User: The target is the bacterial transcription termination/antitermination protein NusG: MAWYVAHTRSGCEQKVKSSIEQQAKVLGLRDKIFRVIVPQEEHREIVRGSRTTVKHKVYPGYVFIEMILTDDTWALVKNTENVTHFLGTAREPMPIKESEMQTILKRMGMQADGPIIDLAVGDRVVVLIGPFADFNGIIQEIDYDKQKSKVLLSVFGRETPVELSFNEIEKTSDA

The starting design is a nanobody: DVQLQASGGGSVQAGGSLRLSCVASQNFLYGYPMGWYRQVPGSQRERVALILLSLTDYAGSVEGRFTISRDNAKNSIYLQMNNLKPEDSAVYYCRAEFFSLYWGQGTQVTVSS

Predicted starting complex, target first:
Amino acid sequence: MAWYVAHTRSGCEQKVKSSIEQQAKVLGLRDKIFRVIVPQEEHREIVRGSRTTVKHKVYPGYVFIEMILTDDTWALVKNTENVTHFLGTAREPMPIKESEMQTILKRMGMQADGPIIDLAVGDRVVVLIGPFADFNGIIQEIDYDKQKSKVLLSVFGRETPVELSFNEIEKTSDA
Amino acid sequence: DVQLQASGGGSVQAGGSLRLSCVASQNFLYGYPMGWYRQVPGSQRERVALILLSLTDYAGSVEGRFTISRDNAKNSIYLQMNNLKPEDSAVYYCRAEFFSLYWGQGTQVTVSS
């Protein structure tokens, strides 16, 4: 079982996702095709004078599939309308490295089946990406609407407050 | 904002090779798509190559001849272009996508018969 990437016609990503899910049910392949996702990031912007949450596709033209690669799962995805090919070699799909896929899922808040909103002031976190990657800190302030936090990091022995999005940090269990 | 600086273009004979470089002003965000596009005057920019995580994707016209790669330590992506043909002549642009499109300056590639 691994994650694979299928190239789709632009704008057809959600249609492809639905078709693969439907076909997996019809063809009895739900025990081999587990998740089909179109990765998105939420972005707050001002639309007509109001703050709104807008989803933006991170990988336009691509659909990510968690599956066991077999002749029938490969054929199902390859033959789905609006799928052009799998990424990989000309002869076979290549899986995404597991560590890369876990980073994507965490960054997009898809660890369990959707956004993770168990963060609170006082929680200890580690920074996952950016110039402060691998530094530890404590959440001082949190904005659930903007999905942002002010984290007090320990940087070279100094406490430095930094604004980080929820998908840039991970709650740690070791205080 | 991300700024992209493309370089490495030039003139070569058919069958020759060139290597394009694109340097980003900020660290690459892990997993964000980056790629190379090309444009012939009077036409739209077309995608040549994309790098997405450790995976790559190519236009059919360049598959097997062009190789995209990424060096995170140098904040750079590259396009190795081998067995160049006159139809590969174009202005080449690098691109990054993160909520907004960021384009590099074009670098001219000219392949003579």
């Amino acid at each position: 079982m691994a994650w694979y990437v299928a190239h789709t016609r632009s704008g057809c990503e959600q249609k492809v996702k639905s078709s693969i899910e439907q076909q997996a049910k019809v063809l009895g392949l739900r025990d081999k095709i587990f998740r089909v996702i179109v990765p998105q990031e939420e972005h707050r912007e001002i639309v007509r004078g109001s703050r709104t949450t807008v989803k933006h596709k991170v990988y336009p033209g691509y659909v990510f599939i968690e599956m066991i690669l077999t002749d029938d799962t490969w054929a199902l995805v390859k033959n789905t309308e609006n799928v052009t090919h799998f990424l990989g070699t000309a002869r076979e799909p290549m899986p995404i490295k597991e560590s890369e896929m876990q980073t994507i899922l965490k960054r997009m808040g898809m660890q369990a089946d959707g956004p993770i909103i168990d963060l609170a002031v006082g929680d200890r976190v580690v920074v996952l990406i950016g110039p402060f990657a691998d530094f530890n800190g404590i959440i001082q302030e949190i904005d659930y609407d903007k999905q942002k936090s002010k984290v007090l990091l320990s940087v070279f022995g100094r406490e430095t407050p930094v604004e980080l999005s929820f998908n840039e940090i991970e709650k740690t269990s070791d205080a | 904002d991300v700024q992209l600086q493309a370089s490495g273009g030039g003139s070569v004979q058919a069958g020759g090779s060139l290597r394009l470089s694109c340097v980003a002003s900020q660290n690459f965000l892990y997993g964000y798509p980056m790629g190379w596009y090309r444009q012939v005057p009077g036409s739209q920019r077309e995608r040549v190559a994309l790098i997405l995580l450790s995976l790559t994707d190519y236009a059919g016209s360049v598959e097997g001849r062009f190789t995209i790669s990424r060096d995170n330590a140098k904040n750079s992506i590259y396009l190795q272009m081998n067995n160049l043909k006159p139809e590969d002549s174009a202005v080449y642009y690098c691109r990054a996508e993160f909520f907004s499109l960021y384009w590099g300056q074009g670098t001219q590639v000219t392949v003579s018969s």

How does it sit?

Expert: Every structure and every effect on binding here comes from computation, not experiment. Numbering runs sequentially along each chain, without an antibody scheme.

In CDR1, Tyr30 hydrogen-bonds to target Glu100 and Arg107, Gly31 to Tyr59, and Tyr32 to Glu41 and Arg107, while Pro33 rests against Tyr59. In CDR2, Leu50 and Leu52 meet target Tyr62, Leu53 lies against helical Glu100 and Ile104, and Leu55 contacts Val5 and Leu87. Binder Ser54 hydrogen-bonds to target Glu100, Asp57 to Tyr62 and His85, and framework Arg47 to His7. In CDR3, Glu97 sits against target Pro60, and Phe99 against Glu41, His43 and His56.

User: What does the binder mutation Phe99Gly do in the first trial?

Expert: The modelled interaction is about as strong as before. The ring lay against target Glu41, His43 and His56, whereas glycine only grazes His56. The binder repositions, and its Tyr30 stops leaning on target Glu100. The lost contacts don't explain the even result. The starting design remains the running best.

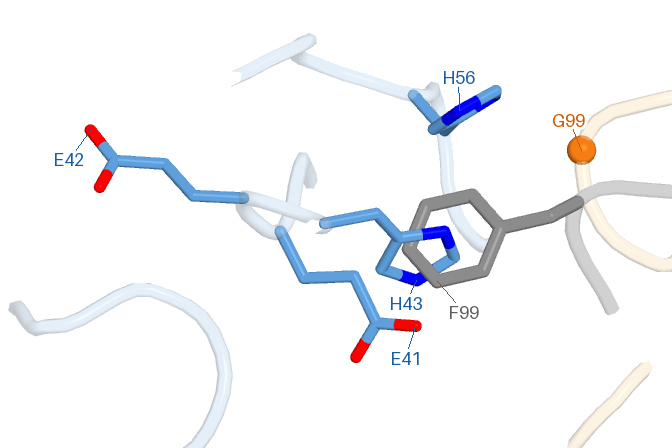
Phe99Gly near target Glu41, His43 and His56, with the old side chain gray, the new one orange and target residues blue. These views use one predicted model apiece and draw its polar contacts as dashes; the discussion ignores those that don't recur across predictions.

User: What about Ser54Glu + Glu97Ile?

Expert: This pair is predicted to bind far more weakly and is dropped. Binder Ser54 hydrogen-bonded to target Glu100, and Glu97 touched target Pro60, but the mutant cannot be placed reliably. A new carboxylate beside Glu100 might be repelled, though the two mutations' effects can't be separated.

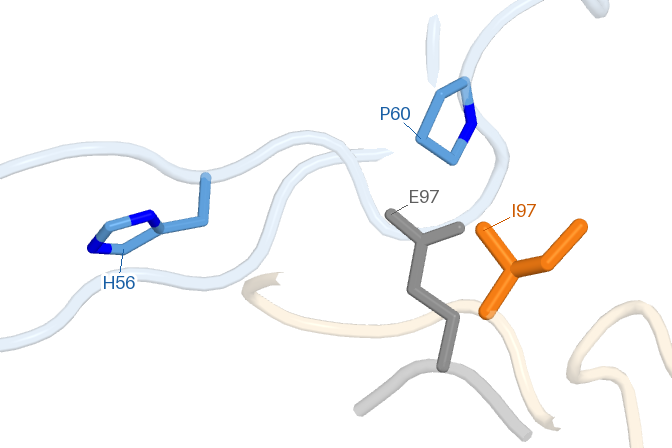
Glu97Ile with target His56 and Pro60.

User: And Ser54Arg alone?

Expert: It underperforms badly in silico, with no trustworthy placement, so serine stays. Arginine could in principle pair with target Glu100, serine's hydrogen-bond partner. Since both long, charged replacements appear in much weaker designs, I infer that this spot favors a small side chain.

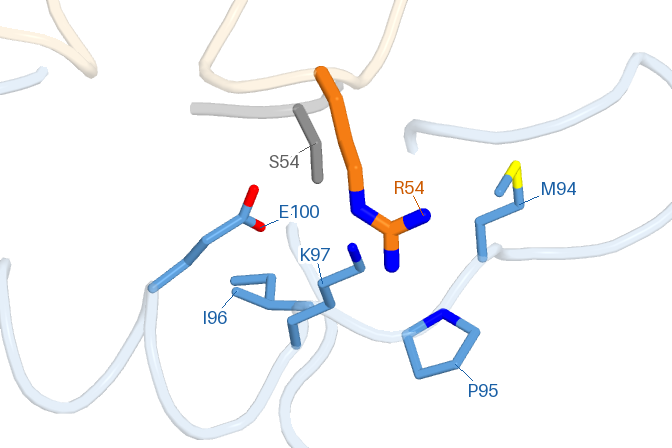
Ser54Arg among target Met94, Ile96, Lys97 and Glu100.

User: How does Tyr30Lys fare?

Expert: Predicted binding is essentially unchanged, so it isn't kept. Tyrosine engaged target Glu100 and Arg107, while lysine finds no lasting partner. Binder Tyr32 also loses its bond to target Glu41, but Ser54 gains contact with target Lys97, perhaps compensating.

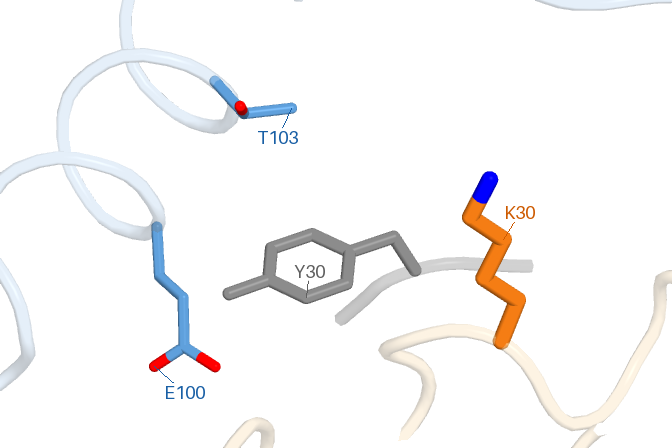
Tyr30Lys near target Glu100 and Thr103.

User: What happens with Gly31Tyr?

Expert: It ties with the running best in silico and is left out. The backbone hydrogen bond to target Tyr59 survives, and the new ring reaches target Thr103 and Gly130. However, the binder moves and its Tyr32 no longer lies against target Arg107, so gain and loss may cancel.

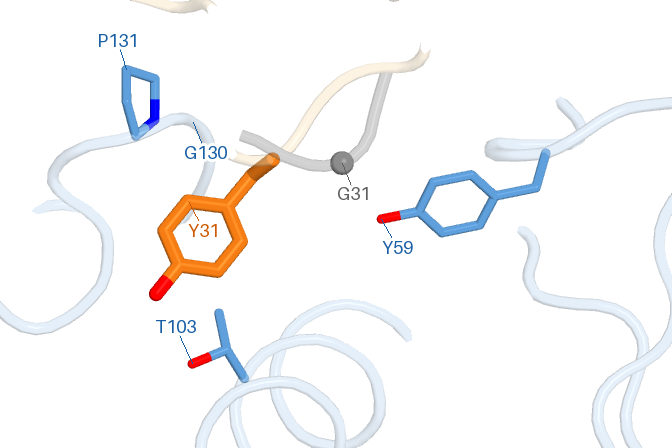
Gly31Tyr with target Tyr59, Thr103 and Gly130.

User: What does Asp57Leu do?

Expert: The modelled interaction gets weaker, and aspartate is retained. It hydrogen-bonded to target Tyr62 and His85 and touched Leu87. Leucine is similar in size but cannot make those side-chain bonds, a plausible cause, although the mutant's position is too uncertain to read contacts from.

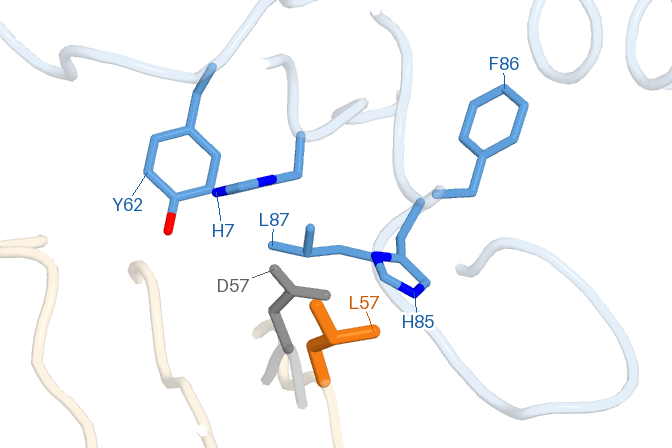
Asp57Leu beside target Tyr62, His85 and Leu87.

User: And removing a hydroxyl, with Tyr32Phe?

Expert: Expected binding stays about level, so the running best stands. Tyrosine hydrogen-bonded to target Glu41 and Arg107; phenylalanine just brushes Val58, Tyr59 and Arg107. In the adjusted arrangement, binder Asp57 also loses its bond to target Tyr62. These bonds appear dispensable.

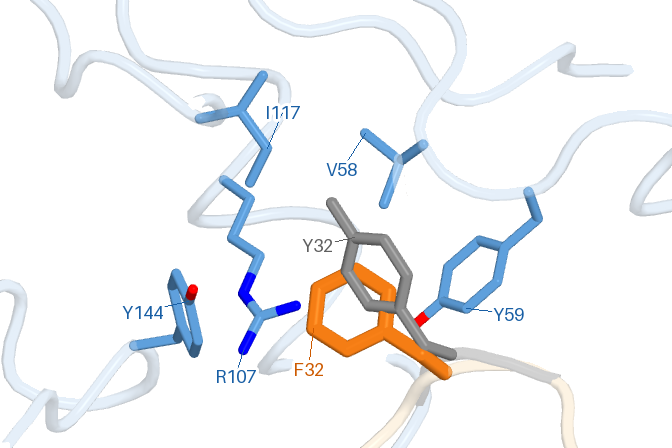
Tyr32Phe near target Val58, Tyr59 and Arg107, with the old binder laid onto the new pose.

User: What about Tyr30Ile + Thr56Met?

Expert: Together they perform much like the running best in silico, and neither is adopted. Binder residue 30 trades its bonds with target Glu100 and Arg107 for a faint touch on Gly130 and Pro131. Threonine skimmed target Leu87, and methionine only skims Leu87 and Gly88. The binder resettles, breaking the bond from its Tyr32 to target Glu41.

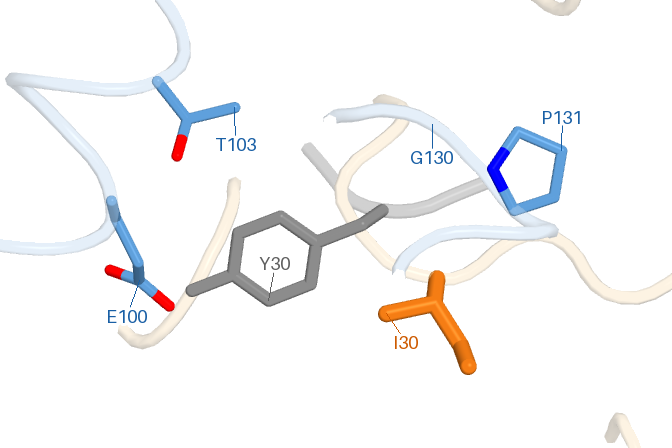
Tyr30Ile with target Glu100, Gly130 and Pro131.

User: What if the side chain goes entirely, with Tyr32Gly?

Expert: No real change in binding is predicted, and tyrosine stays. The bonds to target Glu41 and Arg107 give way to slight contact with Tyr59. As the binder moves, its Tyr30 leaves target Glu100 and its Gly31 loses the bond to Tyr59. New contacts may offset this: binder Pro33, Leu52 and Ser54 meet target Tyr62, Leu87 and Lys97, respectively.

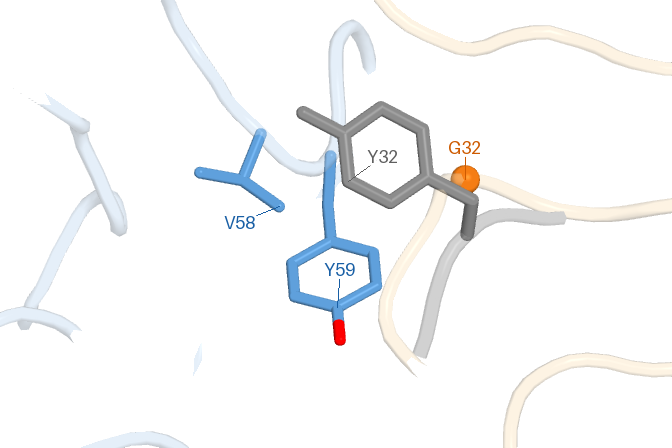
Tyr32Gly near target Val58 and Tyr59, with the old binder laid onto the new pose.

User: And Tyr32His?

Expert: The modelled interaction holds steady, leaving the running best in place. Histidine lacks tyrosine's hydrogen bonds and only grazes target Tyr59 and Arg107. With the binder displaced, its Tyr30 gains target Gly130 and Pro131 and its Ser54 gains Lys97, while its Asp57 loses the Tyr62 bond and its Phe99 leaves Glu41. Position 32 seems tolerant.

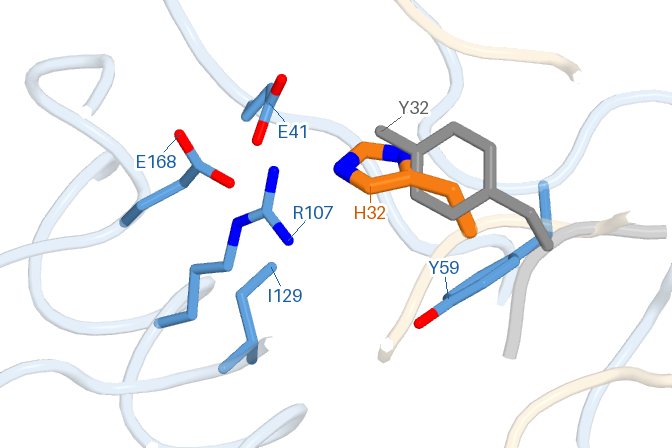
Tyr32His with target Glu41, Tyr59 and Arg107.

User: How does Leu53Phe do?

Expert: It is expected to be a stronger binder and becomes the running best. Leucine lay against target Glu100 and Ile104; phenylalanine keeps both and adds Thr103. The broader ring probably covers this helix face more fully. The gain comes although the binder shifts, with its Tyr32 losing target Glu41, its Leu52 leaving Tyr62 and its Asp57 losing the Tyr62 bond.

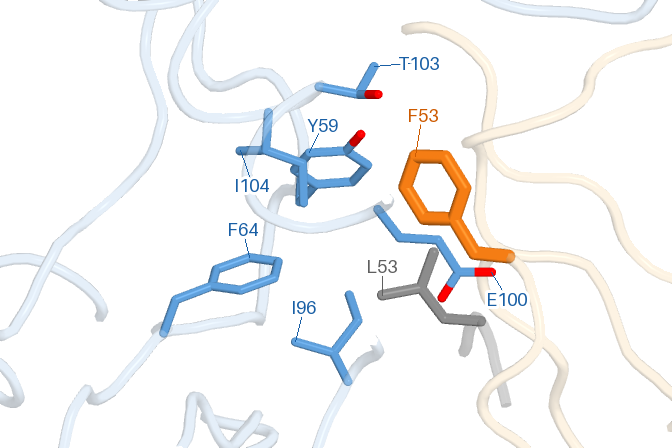
Leu53Phe against target Glu100, Thr103 and Ile104.

User: On that background, what does Pro33Leu do?

Expert: The modelled interaction gets much stronger, and the mutation is carried forward. Both proline and leucine contact target Tyr59 and Tyr62, but leucine reaches further and frees the backbone from proline's ring, which may let the binder seat better.

In the new arrangement, binder Tyr58 forms a backbone-to-backbone hydrogen bond with target Gly88, while binder Phe98 and Phe99 gain target Val58 and Lys57, respectively. Binder Tyr30 gives up its bond to target Glu100, Asp57 its bond to His85, and Leu55 its contact with Val5.

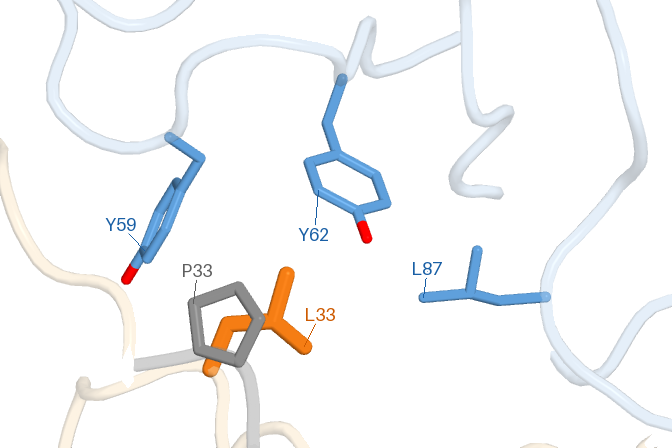
Pro33Leu with target Tyr59, Tyr62 and Leu87.

User: What about adding Arg95Trp + Glu97Leu?

Expert: The pair outperforms the running best in silico, and both are kept. Binder residue 95 only brushes target Tyr62, as arginine or tryptophan. Glu97 touched target Pro60, whereas Leu97 lies against Tyr59, Pro60 and Tyr62. A nonpolar side chain plausibly suits those rings better than a carboxylate, but neither mutation is tested alone, so the credit belongs to the pair.

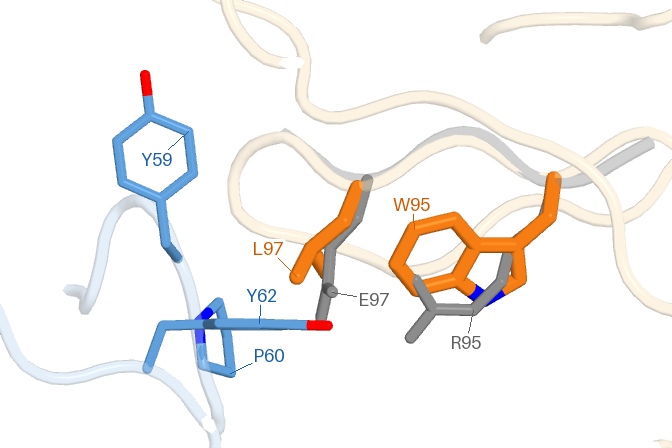
Arg95Trp + Glu97Leu near target Tyr59, Pro60 and Tyr62.

User: And Phe53Tyr?

Expert: Predicted affinity hardly moves, so phenylalanine remains. Tyrosine keeps target Glu100 and Ile104, loses Thr103 and gains no hydrogen bond. Either aromatic ring seems to serve, so the Thr103 contact alone is unlikely to explain the advantage over leucine.

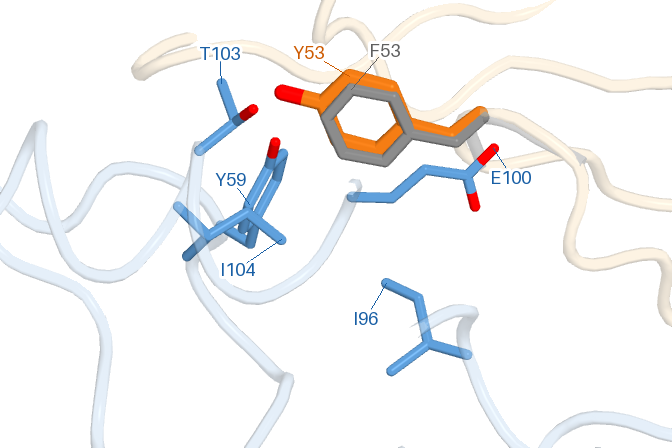
Phe53Tyr beside target Glu100, Thr103 and Ile104.

User: What does Phe99Asn do?

Expert: This variant is expected to be a weaker binder and is set aside. Phenylalanine lay against target Glu41, His43, His56, Lys57 and Val58. Asparagine keeps the backbone bond with Val58 and bonds to the Lys57 backbone, but gives up that packing. Binder Leu50 gains target Leu87, while binder Arg47 and Tyr58 lose their bonds to target His85 and Gly88.

Glycine was tolerated here in the starting design, so the ring may matter only in the newer arrangement, or asparagine itself may fit poorly.

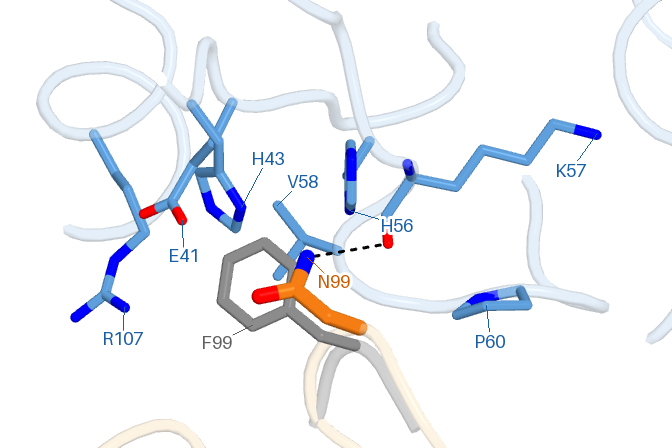
Phe99Asn among target Glu41, His43, His56, Lys57 and Val58.

User: How does Asp57Leu fare on the current running best?

Expert: It is predicted to bind far more weakly, and aspartate stays. Asp57 now touches target Leu87 and hydrogen-bonds to the Gly88 backbone. Leucine contacts His85 and Leu87 but lacks that bond. The binder is displaced, its Arg47 leaving target His85 and its Phe53 leaving Thr103. Leucine loses out on both backgrounds, suggesting that position 57 needs a hydrogen-bonding group even as its partner changes.

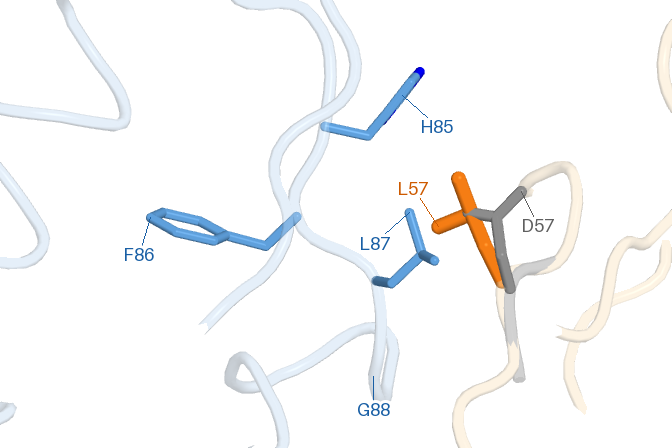
Asp57Leu near target His85, Leu87 and Gly88, with the old binder laid onto the new pose.

User: Which design is best overall, and what does this target want?

Expert: The best carries Pro33Leu + Leu53Phe + Arg95Trp + Glu97Leu. Its interface is confidently modelled, and it is predicted to bind far more tightly than the start: DVQLQASGGGSVQAGGSLRLSCVASQNFLYGYLMGWYRQVPGSQRERVALILFSLTDYAGSVEGRFTISRDNAKNSIYLQMNNLKPEDSAVYYCWALFFSLYWGQGTQVTVSS

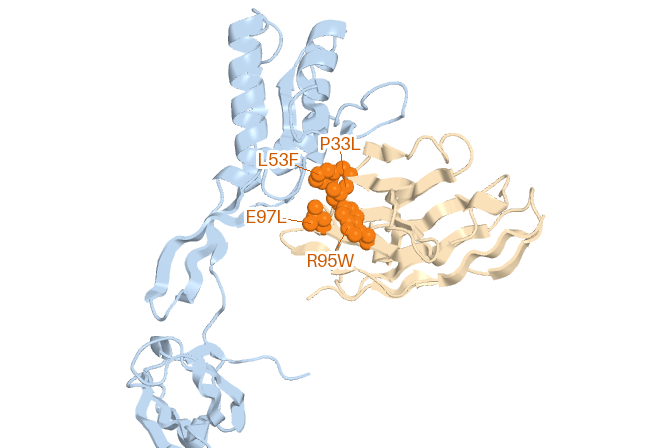
The whole final complex, with the target pale blue, the binder pale orange and side chains that differ from the start as orange spheres.

The predictions favor nonpolar cover over target Tyr59, Pro60 and Tyr62, supplied by binder Leu33 and Leu97, the latter tested only with Trp95. They favor an aromatic at binder position 53 against the helix bearing target Glu100 and Ile104, and keeping binder Phe99 along target His43, His56 and Val58.

Around these sit polar anchors: small binder Ser54 at target Glu100, binder Asp57 and the Tyr58 backbone at target Gly88, and binder Arg47 at target His85. Binder positions 30 to 32 tolerate the changes tried on the starting design but offer no gain. The predictions argue against long, charged side chains at binder position 54, leucine at 57 and asparagine at 99.